# Binding the DUF3019 domain-containing protein of Gilvimarinus

An isoleucine on one of the target's strands offers a branched, oily side chain at the heart of this binding site, with charged residues around the rim. The target is the DUF3019 domain-containing protein from Gilvimarinus, possibly a single domain of it, and the binder is a helical miniprotein of 63 residues.

Target sequence: MSASGAPKGALVELQVRPSLCILKAGEDNCRDQITISWQAEEPFTVCLYASGEAAPLRCWENSRSGRHASSLEARDDIRFQLIDAAQNPSRVLASGEFEVVAQTQRYRRRRRNPWSFF

Starting binder: PSEKQKAFLRYIVEDFSKKEIARFVLENEDREFIEFLVKILRGRNSLDAHDVARKLEQRFLNQ

Backbone model:
Amino acid sequence: MSASGAPKGALVELQVRPSLCILKAGEDNCRDQITISWQAEEPFTVCLYASGEAAPLRCWENSRSGRHASSLEARDDIRFQLIDAAQNPSRVLASGEFEVVAQTQRYRRRRRNPWSFF
Amino acid sequence: PSEKQKAFLRYIVEDFSKKEIARFVLENEDREFIEFLVKILRGRNSLDAHDVARKLEQRFLNQ
């Protein structure tokens, strides 16, 4: 019998899927179809934001879960935040990232070919 | 796999990072290693690992 233990867990979870883009040489931007989902143990009035955007992507009122599907175009990481809109100041309930990894010009410049100087 | 590849595998078992896996693969585009790495990632009990495996397959193995 173990009714005395409180479960430990996040009140709100958020997932970004897919959450990774790999850019090969010659590619400028990630273009992907993503789904952002969140789940909570209790209702919230929340808005979903992406870094670099002032307007929310979507809001939910008195909800325990939500889903937002979108196409995106990204050159760098995008941080998504689920913000409790009913609080002042507003509070971040959960976050997730869409991560971008690319080869940089620095790796190619570090490869010195001695024959190129002669 | 090479000794460098083996060292990387031991590293990611202890401290999984999507960005570090992607960077290693970009610097060492070795199809046989990538196939092996995808199998390892798909065998993990982690949705993040499965997401990375799918992305590696899409970008490096299906071309």
């Amino acid at each position: 019998m173990s009714a005395s233990g409180a479960p430990k867990g996040a009140l709100v979870e958020l997932q970004v899927r897919p959450s990774l883009c790999i850019l090969k040489a010659g590619e400028d931007n990630c273009r992907d179809q993503i789904t952002i989902s969140w789940q909570a143990e209790e209702p919230f009035t929340v808005c979903l934001y992406a870094s670099g955007e002032a307007a929310p992507l979507r809001c939910w009122e008195n909800s325990r879960s939500g889903r937002h599907a979108s196409s995106l175009e990204a050159r760098d990481d995008i941080r998504f935040q689920l913000i409790d809109a009913a609080q002042n100041p507003s509070r971040v309930l959960a976050s997730g990232e869409f991560e971008v990894v690319a080869q940089t010009q620095r790796y190619r410049r570090r490869r010195r070919n001695p024959w190129s100087f002669f | 796999p090479s000794e460098k590849q083996k060292a990387f595998l031991r590293y990611i078992v202890e401290d999984f990072s999507k960005k570090e896996i992607a960077r290693f693969v970009l610097e060492n585009e070795d199809r046989e290693f990538i196939e092996f790495l995808v199998k390892i990632l798909r065998g993990r009990n982690s949705l993040d690992a499965h997401d990375v495996a799918r992305k590696l397959e899409q970008r490096f193995l299906n071309q």

All structures and outcomes here are model predictions, so experiments might show something different.

In the starting design, A22 and L26 on binder helix 2 rest against target I22 and V101. From helix 4, K55 and F60 also meet target I22, while K55 and R59 form salt bridges with target D32 and E27, respectively. Each variant is made from the best design so far and ranked against it. Edits always refer to the binder, and target residues are marked as such.

## Helix 2 at target I22 and V101

True or false: with L26F, the binder is predicted to hold the target less well than the starting design does. True, predicted binding weakens. L26 lies against target I22, V101, A102 and Q103 and makes a backbone hydrogen bond to the last of these. Phenylalanine keeps the same neighbours, but the hydrogen bond goes and the binder shifts, which suggests that the rigid ring fits less neatly than leucine.

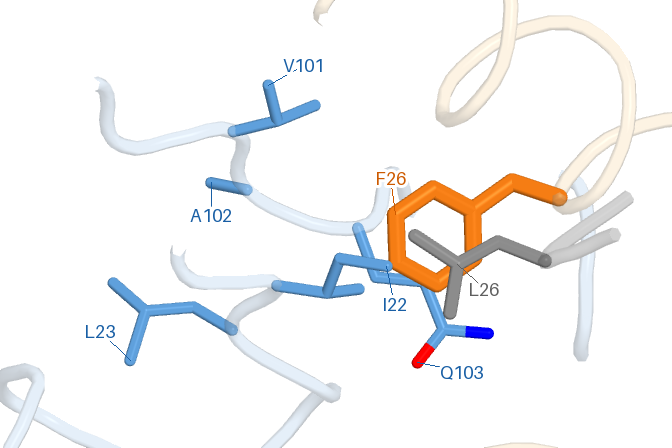
L26F is shown with the old side chain in gray, the new one in orange, and target I22, V101, A102 and Q103 in blue. In every panel, a dashed line is a polar contact in that particular model; the text counts only contacts that most of the models share.

Is there reason to worry about A22L? Yes, binding is predicted to worsen greatly. The methyl group of A22 sits against target I22 and V101, whereas the leucine variant cannot be placed reliably on the target. Both residues are hydrophobic, so the likely problem is size: this helix seems to approach too closely to admit a longer side chain.

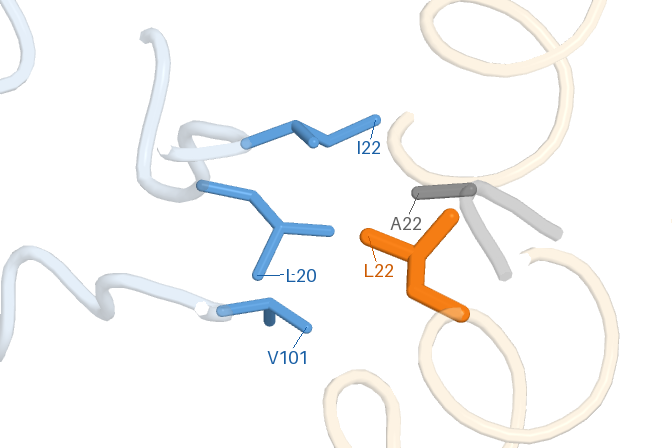
A22L is shown beside target L20, I22 and V101.

## The shared face of helices 2 and 4

How would binding shift if the binder took on R54Y/K55S/F60Y? It would likely weaken. Y54 replaces a positive charge near target R17 and touches target P18. S55 hydrogen-bonds to the backbone of target L20 but gives up lysine's salt bridge with target D32. Positions 55 and 60 both lose target I22, and the binder moves. These losses may outweigh the gains, though no single edit can be blamed.

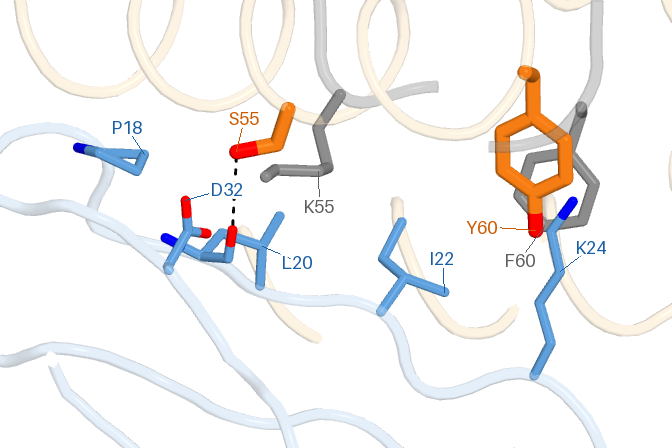
K55S and F60Y appear with target P18, L20, I22, K24 and D32.

True or false: L26D/V52F/F60M lowers predicted affinity. True, and by a wide margin, with no dependable bound arrangement. Beforehand, L26 and F60 both cover target I22, while V52 only grazes target L20. Burying an aspartate against a nonpolar patch is usually costly, but the other edits may contribute too.

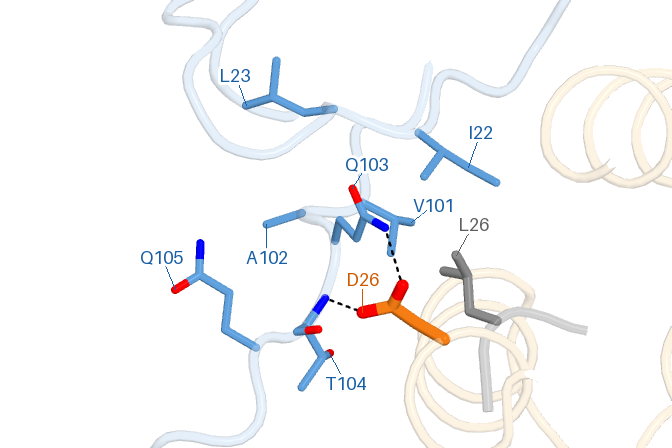
L26D is drawn among target I22, V101, A102 and Q103.

Should A22M/L26M/F60E raise concern about binding? Yes, predicted binding falls sharply, and the binder's placement becomes uncertain. All the original residues touch target I22. Methionine may crowd position 22, and glutamate puts a charge where an aromatic ring covered the target, but these effects cannot be separated.

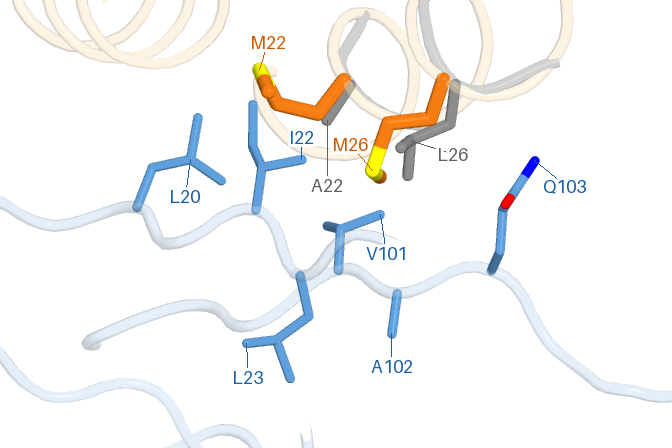
L26M and A22M are laid onto the earlier design's pose, near target L20, I22, V101 and Q103.

What would L47D/D51V/R54D do to binding? It would probably leave it about the same, so the starting design stays. D47 loses a faint touch on target R17, and V51 trades a hydrogen bond to target S19 for glancing contact with target S19 and L20. D54 has no steady partner but removes a like charge near target R17. A gain and a loss may be cancelling.

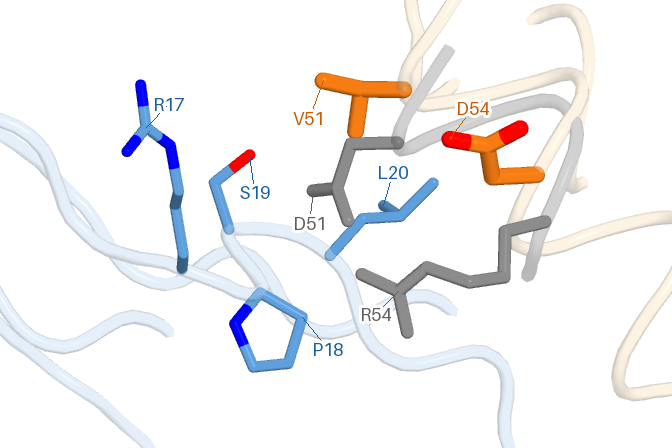
D51V and R54D are shown with target R17, P18, S19 and L20.

True or false: L26Y/E27R/D51S leaves the binder with a weaker predicted grip. True, far weaker, and no trustworthy complex emerges. The edits replace the leucine on target I22 and V101, a glutamate that brushes target R111, and the aspartate bonded to target S19. A poorly fitting ring at 26 would agree with L26F, although the charge changes could also matter.

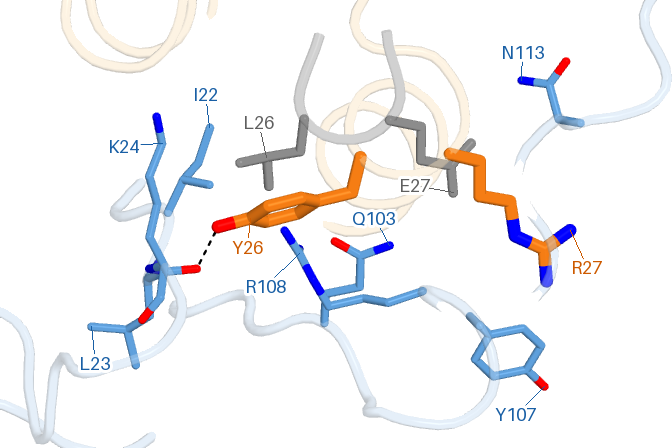
L26Y and E27R appear near target I22, K24, Q103, Y107 and R108.

Is A22Y/E27Y/K55R a cause for worry? Yes, binding is expected to be much poorer, with no clear docking position. In the starting design, A22 fits against target I22 and V101, binder E27 hardly reaches the target, and K55 pairs with target D32. Arginine preserves that positive charge, so the bulky tyrosine at 22 is a more plausible culprit, though it is not tested alone.

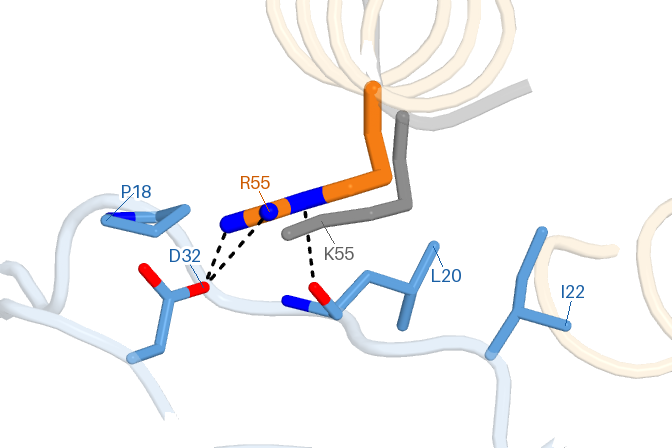
K55R is drawn with target P18, L20, I22 and D32.

How would binding respond to A22V/R59P/F60D? It would likely weaken severely, and the new contacts cannot be assigned. R59 ordinarily bonds to the backbone of target I22 and pairs with target E27, while A22 and F60 flank target I22. Proline tends to disrupt helices, valine adds a branch and aspartate removes a hydrophobic surface, so each could do harm.

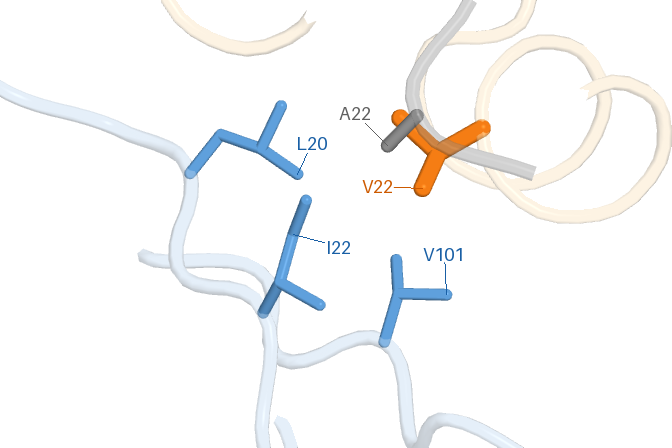
A22V is shown against target L20, I22 and V101.

True or false: with A22W/E27Y/K55T, modelled binding falls short of the best design so far. True, far short, and the binder finds no convincing position. Binder E27 has only a marginal contact to lose. Tryptophan, however, probably overfills the space beside target I22 and V101, and threonine cannot replace lysine's salt bridge with target D32.

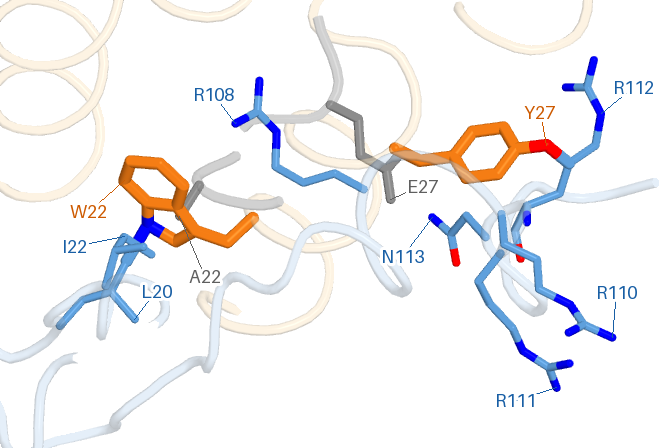
E27Y and A22W appear with target L20, I22, R108 and R111.

Should a designer be uneasy about A22R/E27S/R59M? Yes, computed binding drops steeply, leaving the complex ill defined. Arginine brings length and charge to alanine's nonpolar contact, and methionine cannot pair with target E27 as R59 does. Either seems more consequential than altering binder E27's light touch on target R111.

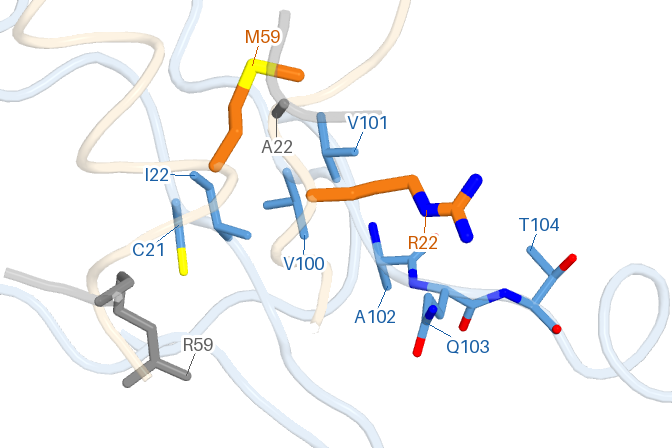
R59M and A22R are overlaid on the earlier design's pose, beside target C21, I22, V101 and Q103.

Which way would binding move with R23M/L26S/L47I? It would probably become much weaker, with no reliable bound structure. R23 and L26 both lean on target V101, whereas L47 merely skims target R17. Small, polar serine is unlikely to cover the patch that leucine does, though its share of the loss is unknown.

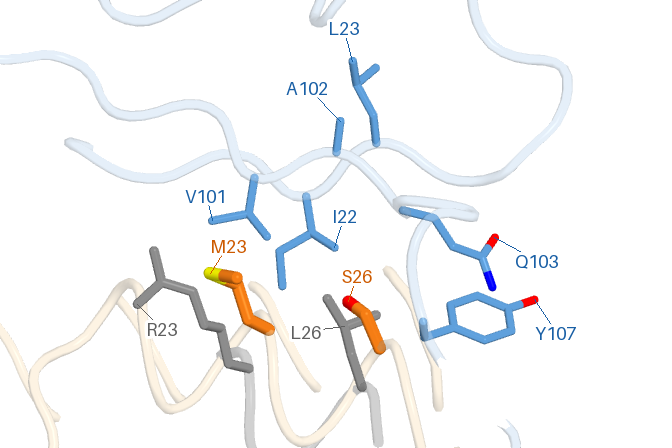
L26S and R23M are drawn near target I22, V101, A102 and Q103.

## The polar side of helix 4 and the target's chain ends

True or false: with R54D, predicted binding is poorer than that of the best design so far. False, it is predicted to improve, and R54D is carried forward. R54 sits close to target R17, positive beside positive. D54 makes no lasting contact in this model, so relief of that repulsion is the likely benefit, and binder K55 also gains contact with target P18. In L47D/D51V/R54D, the accompanying edits apparently offset this gain.

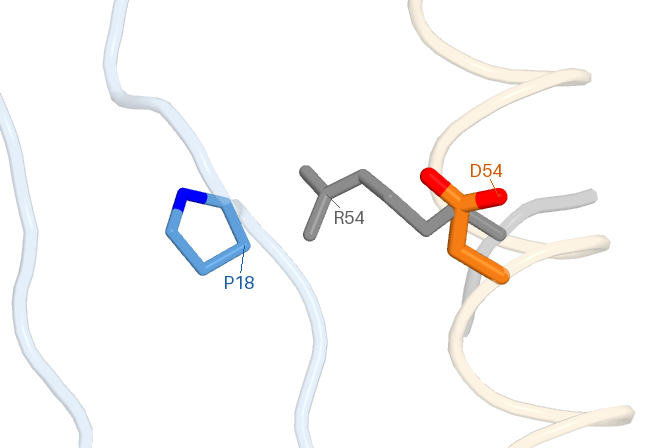
R54D is shown near target P18.

Is there reason to worry about Q5W/F8A/R59Y? Yes, binding is predicted to suffer badly. On helix 1, W5 keeps glutamine's contact with target F118, but A8 loses phenylalanine's contact with target W115. Y59 rests on target I22 and K24 without arginine's hydrogen bonds or its salt bridge to target E27. Binder D51 also loses a salt bridge with target R17 that is present in the best design so far. The damage may come from several places.

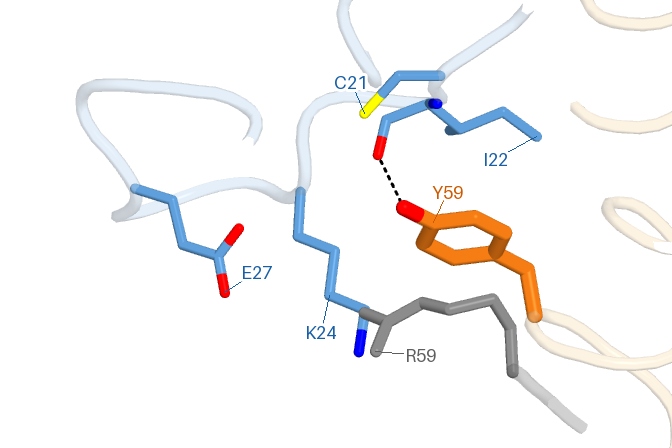
R59Y appears with target C21, I22, K24 and E27.

How would binding shift with K4E/D51E/R59K? It would probably strengthen, and all three edits are kept. The longer E51 retains aspartate's links to target R17 and S19, adding contact with target P18 and hydrogen bonds to the backbone of target S19 and L20. K59 preserves the bond to target I22's backbone and the salt bridge with target E27, while E4 gives up a faint touch on target F118. Elsewhere, binder K18 loses its salt bridge with target E99. The richer network at 51 could explain the gain, but no edit is isolated.

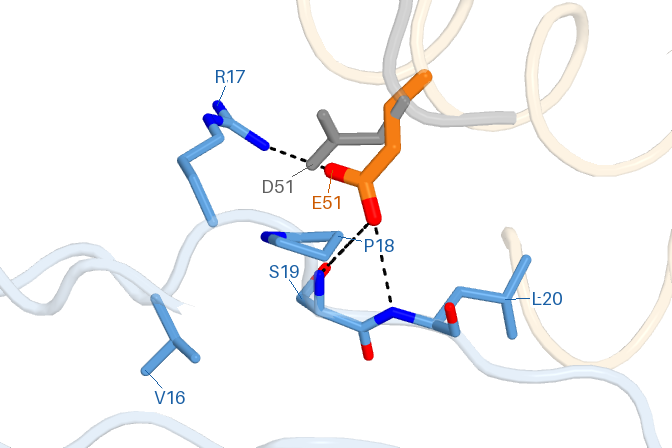
D51E is drawn beside target R17, P18, S19 and L20.

True or false: I21Y reduces predicted affinity. True, and greatly. I21 on helix 2 nestles against target M1, while tyrosine finds no stable partner. The binder shifts, and its F8 and F24 both lose target P114. A poor fit at one end of the target's chain thus seems to disturb contacts at the other.

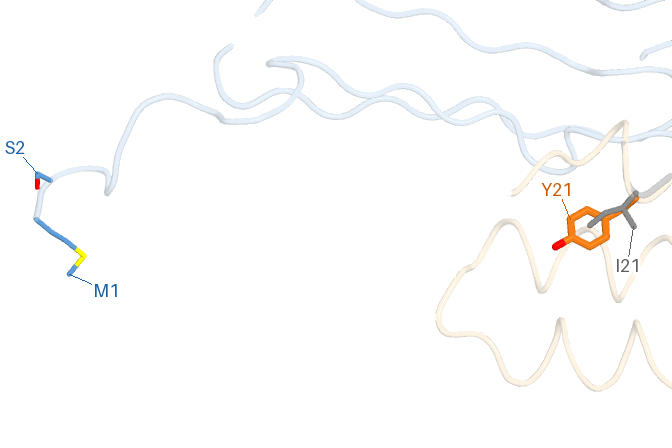
I21Y is shown with target M1 and S2.

Should E51N raise concern? Yes, expected binding is far weaker. Asparagine still touches target R17, but the salt bridge is gone, along with the contact with target P18 and the hydrogen bonds to target S19 and L20. This single edit suggests that a carboxylate suits the spot, since it can both attract the arginine and accept hydrogen bonds.

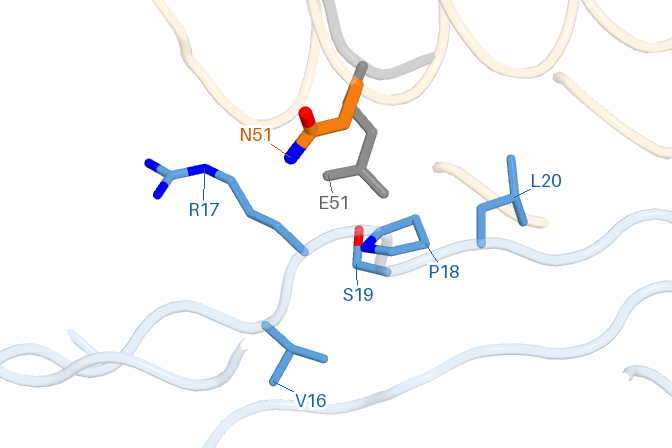
E51N appears next to target R17, P18, S19 and L20.

What would F33M/E51D/K55R do to binding? It would probably strengthen it, and the edits are kept. M33 on helix 3 reaches target W115, where F33 has no steady contact. R55 keeps lysine's salt bridge with target D32 and adds a hydrogen bond to the backbone of target L20. D51 gives up glutamate's links to target R17 and L20 but still holds target P18 and S19. Binder K18 regains target E99, although L26 loses target K24 and V101. The credit belongs to the combination.

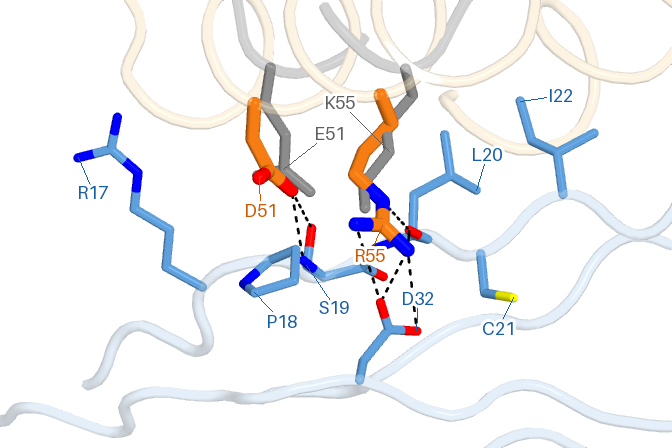
E51D and K55R are drawn with target R17, P18, S19, L20 and D32.

## The whole interface

The best design overall carries K4E/F33M/R54D/K55R/R59K, with position 51 back at aspartate. It is predicted to bind far better than the start, and its interface is modelled with confidence.

Final binder: PSEEQKAFLRYIVEDFSKKEIARFVLENEDREMIEFLVKILRGRNSLDAHDVADRLEQKFLNQ

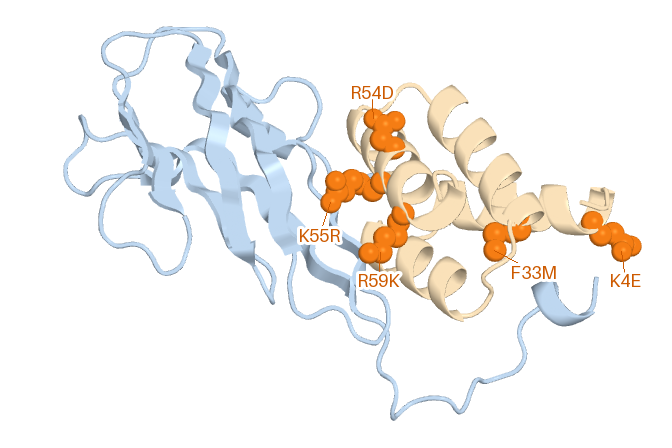
The final complex shows the target in pale blue and the binder in pale orange, with side chains that differ from the start as orange spheres.

At the centre, the predictions favor a close hydrophobic fit around target I22, using alanine at binder position 22, leucine at 26 and phenylalanine at 60. Single edits support the first two, while position 60 changes only alongside others.

Along helix 4, they favor complementary charges: aspartate or glutamate at 51 beside target S19, and aspartate at 54, which pairs with target R17 in the final model. Lysine or arginine at 55 and 59 meets target D32 and E27. At the edges, binder I21 covers target M1 and binder M33 touches target W115.

The predictions argue against anything larger than alanine at 22, an aromatic ring at 21 or 26, a neutral residue at 51 and a positive charge at 54. Less directly, through combined edits, they also disfavor polar residues at 26, acids at 60 and the loss of positive charge at 55 or 59.